# Mutations at the interface of a minibinder and FabZ

The target was the bacterial 3-hydroxyacyl-[acyl-carrier-protein] dehydratase FabZ.

Target sequence: MALYNKEQIMEIIPHRDPFLLIDEVEELEVGKRVVATKFISPDSFWFQGHFPGHPVTPGVLIIEMLAQAGAVCALSMPENQGKIAFFAGIDKAKFRRQVLPGDTLRLEVEMLRVRGNFGMGKGTATVGGERAASAEITFALMK

Starting binder sequence: GFLSLEELAELAKKAIGDFEIRNNFLRLAVVFYKAYEEDPDVDKETFKEEIEFLQRMYIKYSQ

In silico complex, binder last:
């Protein structure tokens, strides 16, 4: 059983369907580390036009999934309660394999720094243990 | 067409705190476009395609 379902995630971050991309949180060390998951349904909105006859999950949306997981981790800290997190930057983004309909992404974010109005985390997305994407993610925390 | 980074950033500034779906794509496009211009190690062709995808989604959800 997951630690958080979608409804519980919506209590922490402001994202809503169709842009609430993560499904569940499986593990959480508040302010330190999070594991979320996403099942890539064949009906996902981004497959229309990306690409006809060759459905592939856009890499930018995988990074957004990592950012949403990181936001859950940072905003669960008591000192950040009531704030919102905005994706502010990326560094060292890498895409290593395509993510296809039927894949389940494991989205792990290790927080490198959360202080003041900033957070930074290292995100890794895997499918069946294989790396699909990774990045360092910076987000702004605002009241 | 597709907007410049400057145009996207101006729109995103006006949409601070607005979580309508189009504005989420807009903000994400700004983040990736900045990395495209500033980070010499990004795969330029891949990032360009991803930025174009984000702008198409911004347009789609603005209708």
């Amino acid at each position: 059983m997951a630690l958080y379902n979608k409804e519980q995630i919506m209590e922490i971050i402001p994202h809503r369907d169709p842009f609430l991309l993560i499904d569940e949180v499986e593990e959480l060390e508040v302010g330190k580390r999070v594991v979320a998951t996403k099942f890539i349904s064949p009906d996902s909105f981004w497959f229309q036009g990306h690409f006809p006859g060759h459905p592939v999950t856009p890499g930018v949306l995988i990074i957004e999934m990592l950012a949403q997981a990181g936001a859950v981790c940072a905003l669960s800290m008591p000192e950040n309660q009531g704030k919102i997190a905005f994706f502010a930057g990326i560094d060292k983004a890498k895409f290593r394999r395509q993510v296809l309909p039927g894949d389940t992404l494991r989205l792990e974010v290790e927080m490198l720094r959360v202080r003041g109005n900033f957070g930074m985390g290292k995100g890794t997305a895997t499918v069946g243990g294989e790396r699909a994407a990774s990045a360092e993610i910076t987000f702004a925390l605002m009241k | 067409g597709f907007l410049s980074l400057e145009e996207l950033a101006e729109l995103a500034k006006k949409a601070i705190g607005d979580f309508e779906i189009r504005n989420n794509f807009l903000r994400l496009a700004v983040v990736f476009y900045k990395a495209y211009e500033e980070d010499p190690d990004v795969d330029k062709e891949t990032f360009k395609e991803e930025i174009e995808f984000l702008q198409r989604m911004y347009i789609k959800y603005s209708q």

All structures and binding effects described here were computed, and would need confirmation by experiment.

## Helix 2 and its flanking loops

Round 1 mutated binder Ile16 to Leu, Ile21 to Val, Arg27 to Ile and Asp39 to Tyr. The original residues lay, respectively, against the target's Met142 (marginally), Pro18 and Phe19, Phe86, and like-charged Asp91. With these mutations, the binder was expected to bind far less tightly. No reliable pose emerged, leaving the cause unresolved.

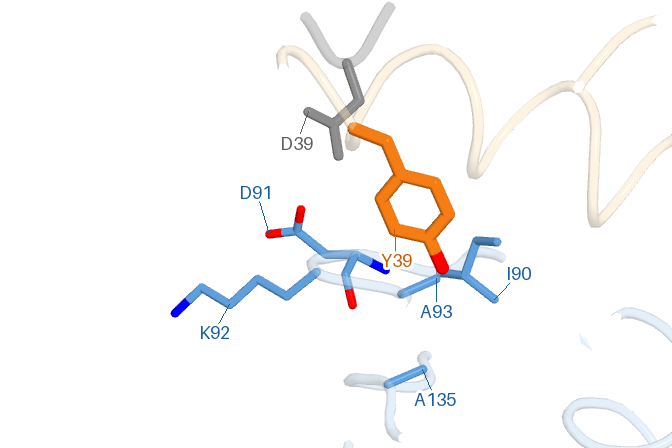
Asp39 to Tyr, overlaid on the earlier pose near target Ile90, Asp91 and Lys92, with the old side chain gray, the new one orange and target residues blue. In every panel, a dashed line is a polar contact in that particular model; the text counts only contacts that most of the models share.

Round 2 changed binder Phe25 to Val and Phe47 to Leu. The former had rested on target Phe19 and Phe45, the latter on target Ile90 and Ala93. The predicted verdict was greatly reduced binding. Val25 reached only target Phe19, and Leu47 merely grazed target Phe95. Both smaller side chains probably left hydrophobic surface uncovered.

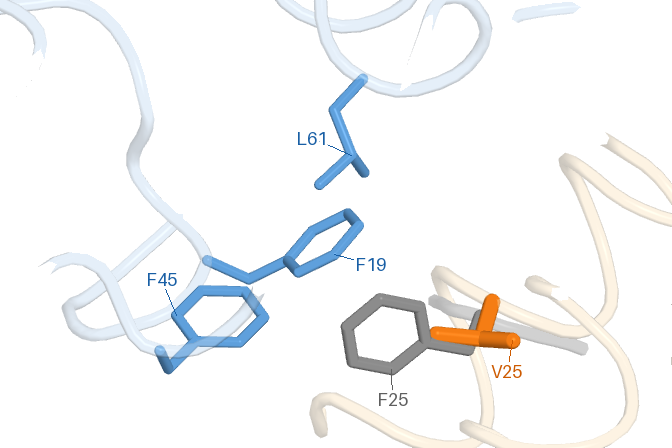
Phe25 to Val, with target Phe19, Phe45 and Leu61.

Round 3 combined Phe25 to Trp, at the same aromatic patch, with Val31 to Ile, where the binder covered the target strand from Phe87 to Ile90. Predicted affinity fell sharply relative to the incumbent, still the starting design. Ile31 kept the strand contacts and Trp25 added target Leu61, but the binder lost contacts with target Pro14, Pro18 and Ile84 while gaining some elsewhere. The bulky indole may have shifted the binder.

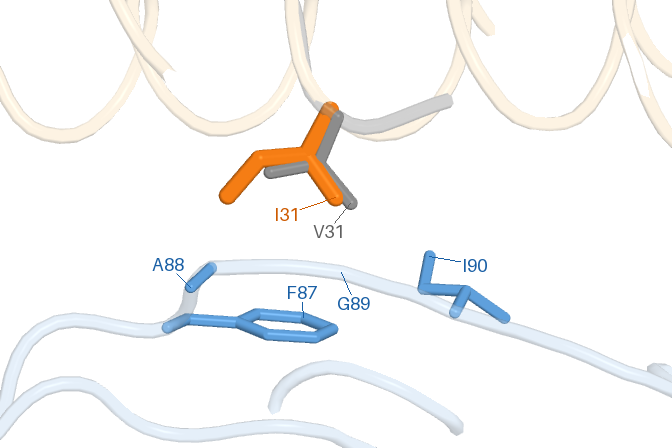
Val31 to Ile, with target Phe87, Ala88, Gly89 and Ile90.

## Helix 3 and neighboring positions

Round 4 mutated binder Asn24 to Gln and Glu50 to Gln. Asn24 had touched target Phe19, while Glu50 had lain against target Val60 and hydrogen-bonded to the backbone of Gly59 and Val60. With this pair, the binder was expected to bind more tightly, and it became the incumbent. Both glutamines preserved those interactions, Gln50 added packing on target Pro58 and Gly59, and binder Glu49 reached target Phe51. A neutral amide may be cheaper to bury than a carboxylate, although neither mutation was tested alone.

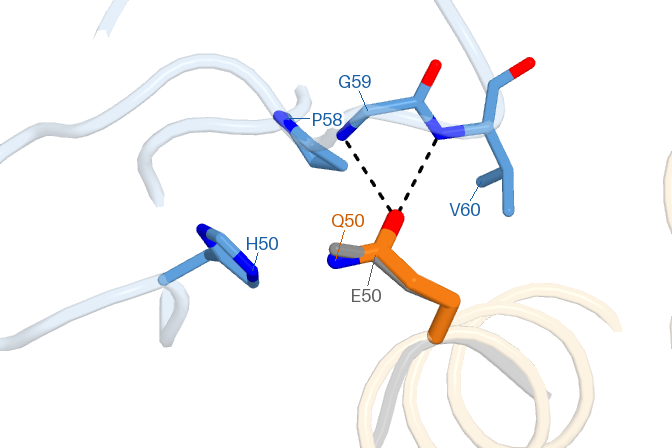
Glu50 to Gln, with target His50, Pro58, Gly59 and Val60.

Round 5 introduced Ile16 to Leu, Phe19 to Tyr, Gln24 to His and Phe53 to Met. On the target, Ile16 had contacted Phe86; the binder's Phe19 had contacted Pro14, Ile84 and Phe86; and Gln24 had contacted Phe19. Binder Phe53 had sat among target Trp46, His50, Pro58, Val60 and Leu61. The computed verdict was much weaker binding. Leu16, Tyr19 and His24 kept or extended their contacts, but Met53 retained only target Pro58, suggesting that this pocket needed a broad ring.

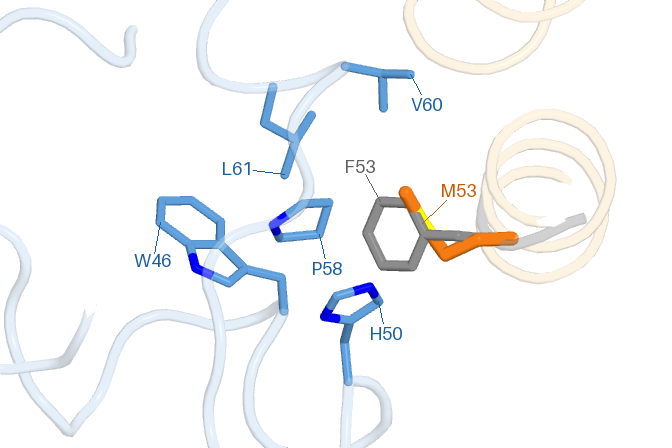
Phe53 to Met, with target Trp46, His50, Pro58, Val60 and Leu61.

Round 6 changed binder Phe47 to Ile and Glu49 to Lys. Phe47 had covered target Ile90 and Ala93, and Glu49 had hydrogen-bonded to target His50 and touched Phe51. For this variant, modelled affinity dropped far below the incumbent's. Ile47 contacted target Phe95 instead, and Lys49 found no lasting partner. Like leucine earlier, isoleucine apparently lacked the ring's reach, and the lost hydrogen bond may have added to the cost.

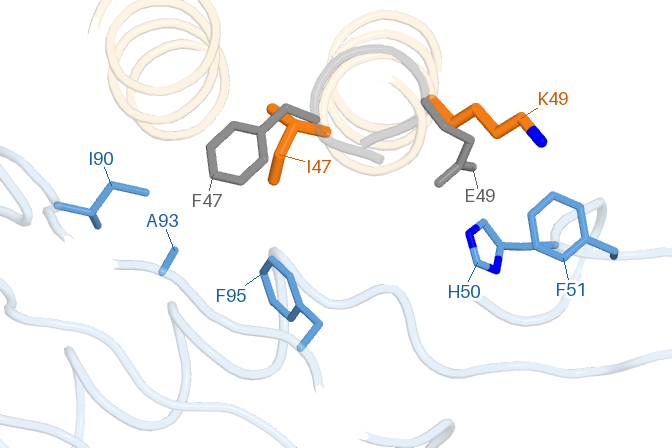
Phe47 to Ile and Glu49 to Lys, with target His50, Phe51, Ile90, Ala93 and Phe95.

Round 7 combined binder Ile21 to Tyr, Asp39 to Asn, Phe53 to Trp and Ile59 to Lys. Ile21 had touched target Pro18 and Phe19, Asp39 had neighbored target Asp91, Phe53 had occupied the pocket by target Trp46, and Ile59 had no stable contact. The resulting binder was expected to bind much less tightly. Trp53 kept the pocket contacts, Tyr21 added target Phe45, Asn39 brushed target Ile90 and Asp91, and Lys59 stayed unengaged. Binder Val31 lost target Ala88 and Phe47 lost target Ile90, perhaps because the larger Tyr21 displaced the binder.

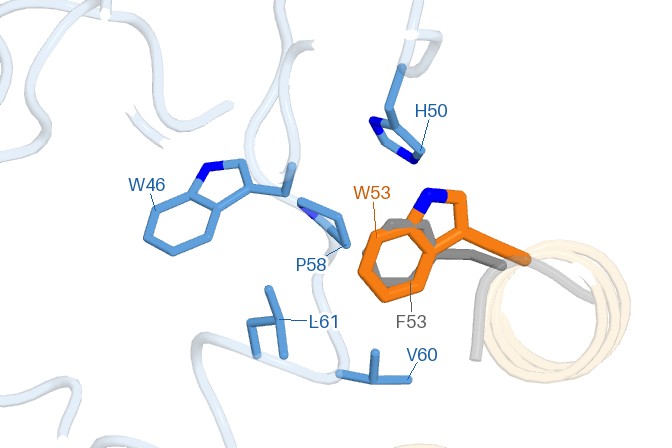
Phe53 to Trp, with target Trp46, His50, Pro58, Val60 and Leu61.

## The target's Phe19 loop and Phe87 strand

Round 8 returned binder Gln24 to Asn, beside target Phe19, and changed Asp39 to Arg, beside target Asp91. The predicted verdict was severely reduced binding. No dependable pose was obtained, although the charge reversal could in principle have created a salt bridge. Asn24 had been compatible with the starting pose, which cast suspicion on Arg39 without isolating it.

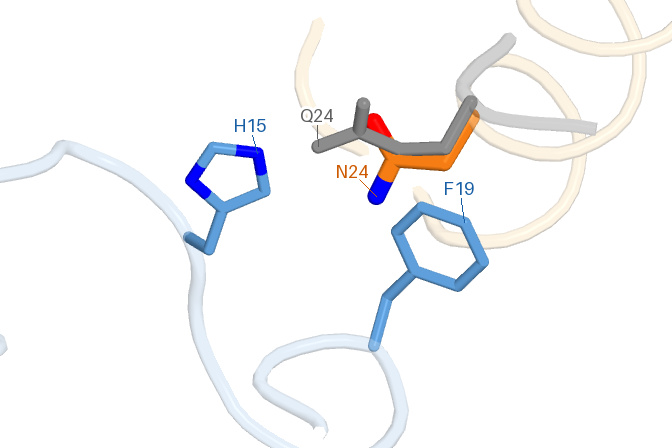
Gln24 to Asn, with target His15 and Phe19.

Round 9 mutated binder Gln24 to Lys and Leu28 to Phe. Gln24 had leaned on target Phe19, and Leu28 had initially packed against target Glu64 and Phe87. Computed affinity fell steeply relative to the incumbent. The complex could not be modelled with confidence, so crowding by Phe28 and an ill-placed charge on Lys24 remained conjectures.

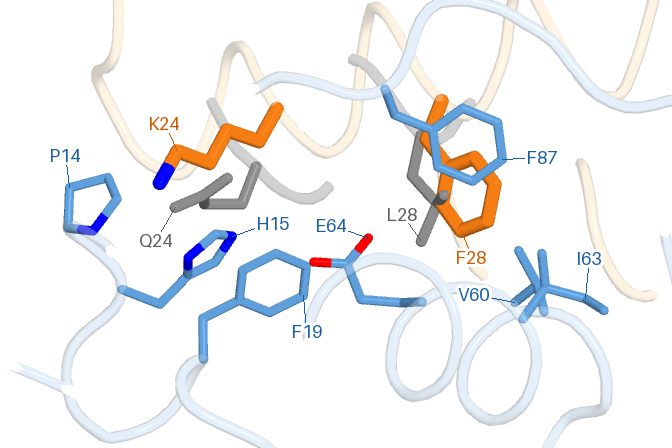
Leu28 to Phe and Gln24 to Lys, with target His15, Phe19, Val60, Glu64 and Phe87.

Round 10 paired Val31 to Ile with Phe53 to Trp, at the binder's contacts with the target's Phe87 to Ile90 strand and Trp46 pocket, respectively. With these mutations, tighter binding was expected, and both were carried forward. Each larger residue kept its predecessor's partners, plausibly filling the space more fully, and binder Phe19 gained target His15. Their appearance in rounds 3 and 7 suggested that accompanying mutations had driven those losses.

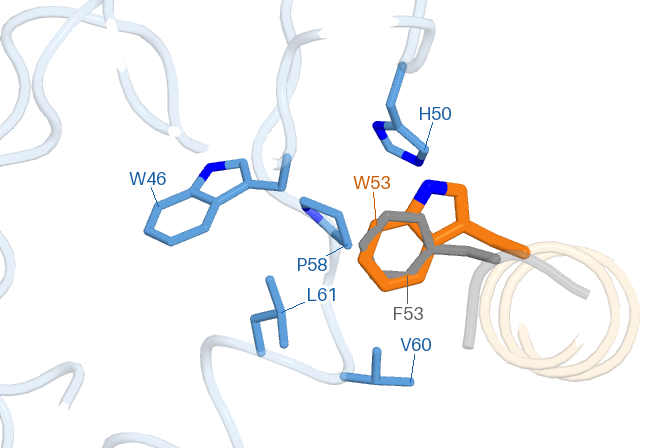
Phe53 to Trp, with target Trp46, His50, Pro58, Val60 and Leu61.

Round 11 changed binder Phe25 to Ser and Arg27 to Leu. Phe25 had covered target Phe19 and Phe45, while Arg27 had packed on target Phe86 and, in the incumbent, formed a salt bridge with Glu64. The modelled verdict was far weaker binding. Ser25 made no persistent contact, and Leu27 only skimmed target Phe87. Losing aromatic packing and a charge pair together probably explained the result.

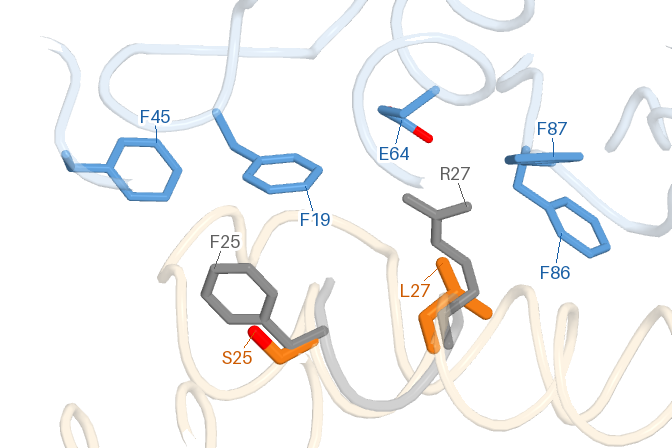
Arg27 to Leu and Phe25 to Ser, with target Phe19, Phe45, Glu64, Phe86 and Phe87.

Round 12 introduced binder Phe25 to Ile, against target Phe19 and Phe45, and Ile31 to His, over the target's Phe87 to Ile90 strand. Predicted affinity for this variant fell well below the incumbent's. Ile25 lost target Phe45, as valine had. His31 kept the strand contacts and hydrogen-bonded to the backbone of target Ala88, but binder Ala35 and Phe47 both lost target Ile90. This bond and other new contacts apparently could not offset the lost packing.

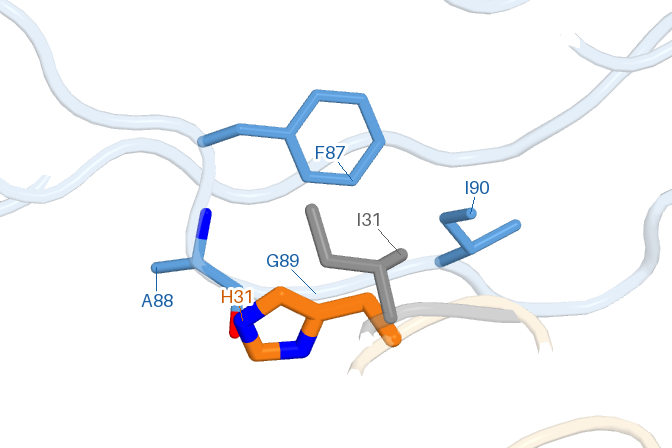
Ile31 to His, with target Phe87, Ala88, Gly89 and Ile90.

## Around the target's Gly59 to Glu64 helix

Round 13 mutated binder Ile21 to Met and Gln50 to Asn. Ile21 had contacted target Pro18, Phe19 and Phe45. Gln50 had touched target Pro58 and Val60 and bonded to the backbone of Gly59 and Val60. With this pair, the binder was expected to bind far less tightly. No credible pose resulted. Asparagine, one methylene shorter, may have fallen short of the backbone, though Met21 could also have contributed.

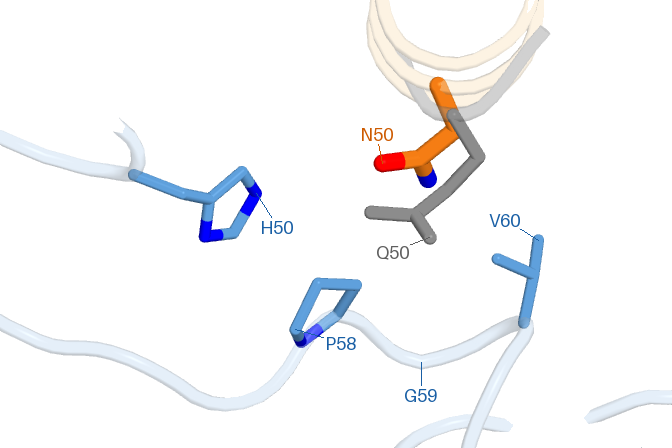
Gln50 to Asn, overlaid on the earlier pose with target His50, Pro58, Gly59 and Val60.

Round 14 combined binder Arg27 to Lys, Lys34 to Arg, Pro40 to Lys and Leu54 to Ile. Arg27 had engaged target Glu64 and Phe86, Leu54 had touched target Val60, and the other two had no lasting contacts. The predicted verdict was improved binding, and this variant became the incumbent. Lys27 kept the salt bridge but packed on target Phe87, Ile54 retained target Val60, and Arg34 and Lys40 remained unengaged. Binder Ile16 gained target Met142 and Leu28 gained target Val60, whereas Gln50 lost its packing on target Val60 and Met57 lost target Phe45. A subtle repacking may have helped, but no single mutation could be credited.

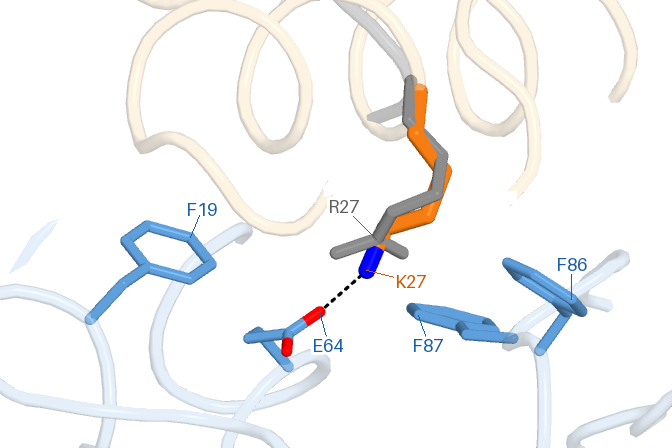
Arg27 to Lys, with target Phe19, Glu64, Phe86 and Phe87.

Round 15 changed binder Ile31 to Met, Phe32 to Asn, Glu49 to Arg and Gln50 to Met. The original residues had met, respectively, the target's Phe87 to Ile90 strand; Val60, Ile63 and Ile90; Phe51, faintly; and the Gly59 and Val60 backbone. Computed affinity fell drastically relative to the incumbent. No trustworthy pose was found. Plausibly, Asn32 put a polar group on a hydrophobic patch, while Met50 could not replace the amide's hydrogen bonds.

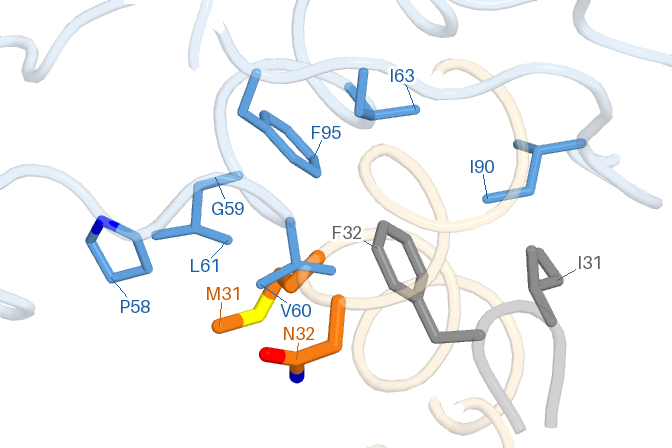
Ile31 to Met and Phe32 to Asn, overlaid on the earlier pose with target Val60, Ile63, Ile90 and Phe95.

Round 16 mutated binder Leu28 to Glu and Asp39 to His. Leu28 had rested on target Val60 and Phe87. Asp39, although near target Asp91, had hydrogen-bonded to the backbone of target Lys92. With these mutations, much weaker binding was expected. The pose was again uncertain. Glu28 would have brought a carboxylate onto nonpolar surface near target Glu64, and His39 may have forfeited the backbone bond.

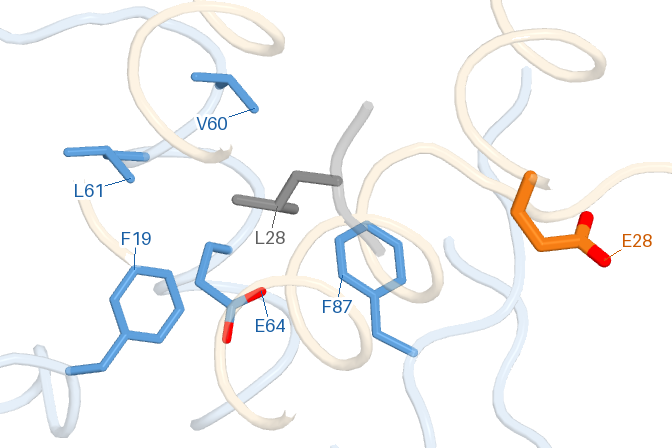
Leu28 to Glu, overlaid on the earlier pose with target Val60, Leu61, Glu64 and Phe87.

## The interface as a whole

The best design was that of round 14, which carried the mutations of rounds 4, 10 and 14. It had a confidently modelled interface and was predicted to bind far better than the starting design.

Final binder sequence: GFLSLEELAELAKKAIGDFEIRNQFLKLAVIFYRAYEEDKDVDKETFKEQIEWIQRMYIKYSQ

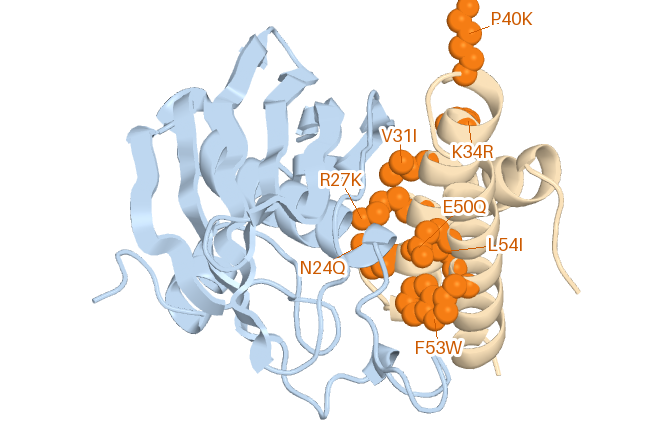
The final complex, with the target pale blue, the binder pale orange and side chains that differ from the start as orange spheres.

Because mutations always came in groups, preferences at single positions remained inferences. The predictions favored a largely hydrophobic binder face: Phe25 on target Phe19 and Phe45, Phe47 on target Ile90 and Ala93, and a large aromatic such as Trp53 in the pocket by target Trp46. They also favored aliphatic Leu28 against target Val60 and Phe87, and Ile31 along the target's Phe87 to Ile90 strand. Binder Phe32 on target Val60, Ile63 and Ile90, and binder Phe19 and Ile21 on the target's Pro14 to Phe19 loop, completed this surface.

The favored polar groups were Gln50 at the target's Gly59 and Val60 backbone, a positive charge at binder position 27 for target Glu64, and Gln24 beside target Phe19. Asp39 was worth keeping despite nearby target Asp91, since every variant replacing it was predicted to bind much worse. The predictions disfavored shrinking the aromatic anchors, enlarging Phe25 or Leu28, shortening Gln50 or removing its amide, and placing polar side chains in the hydrophobic center. The gains came from conservative interface substitutions that preserved the main interactions.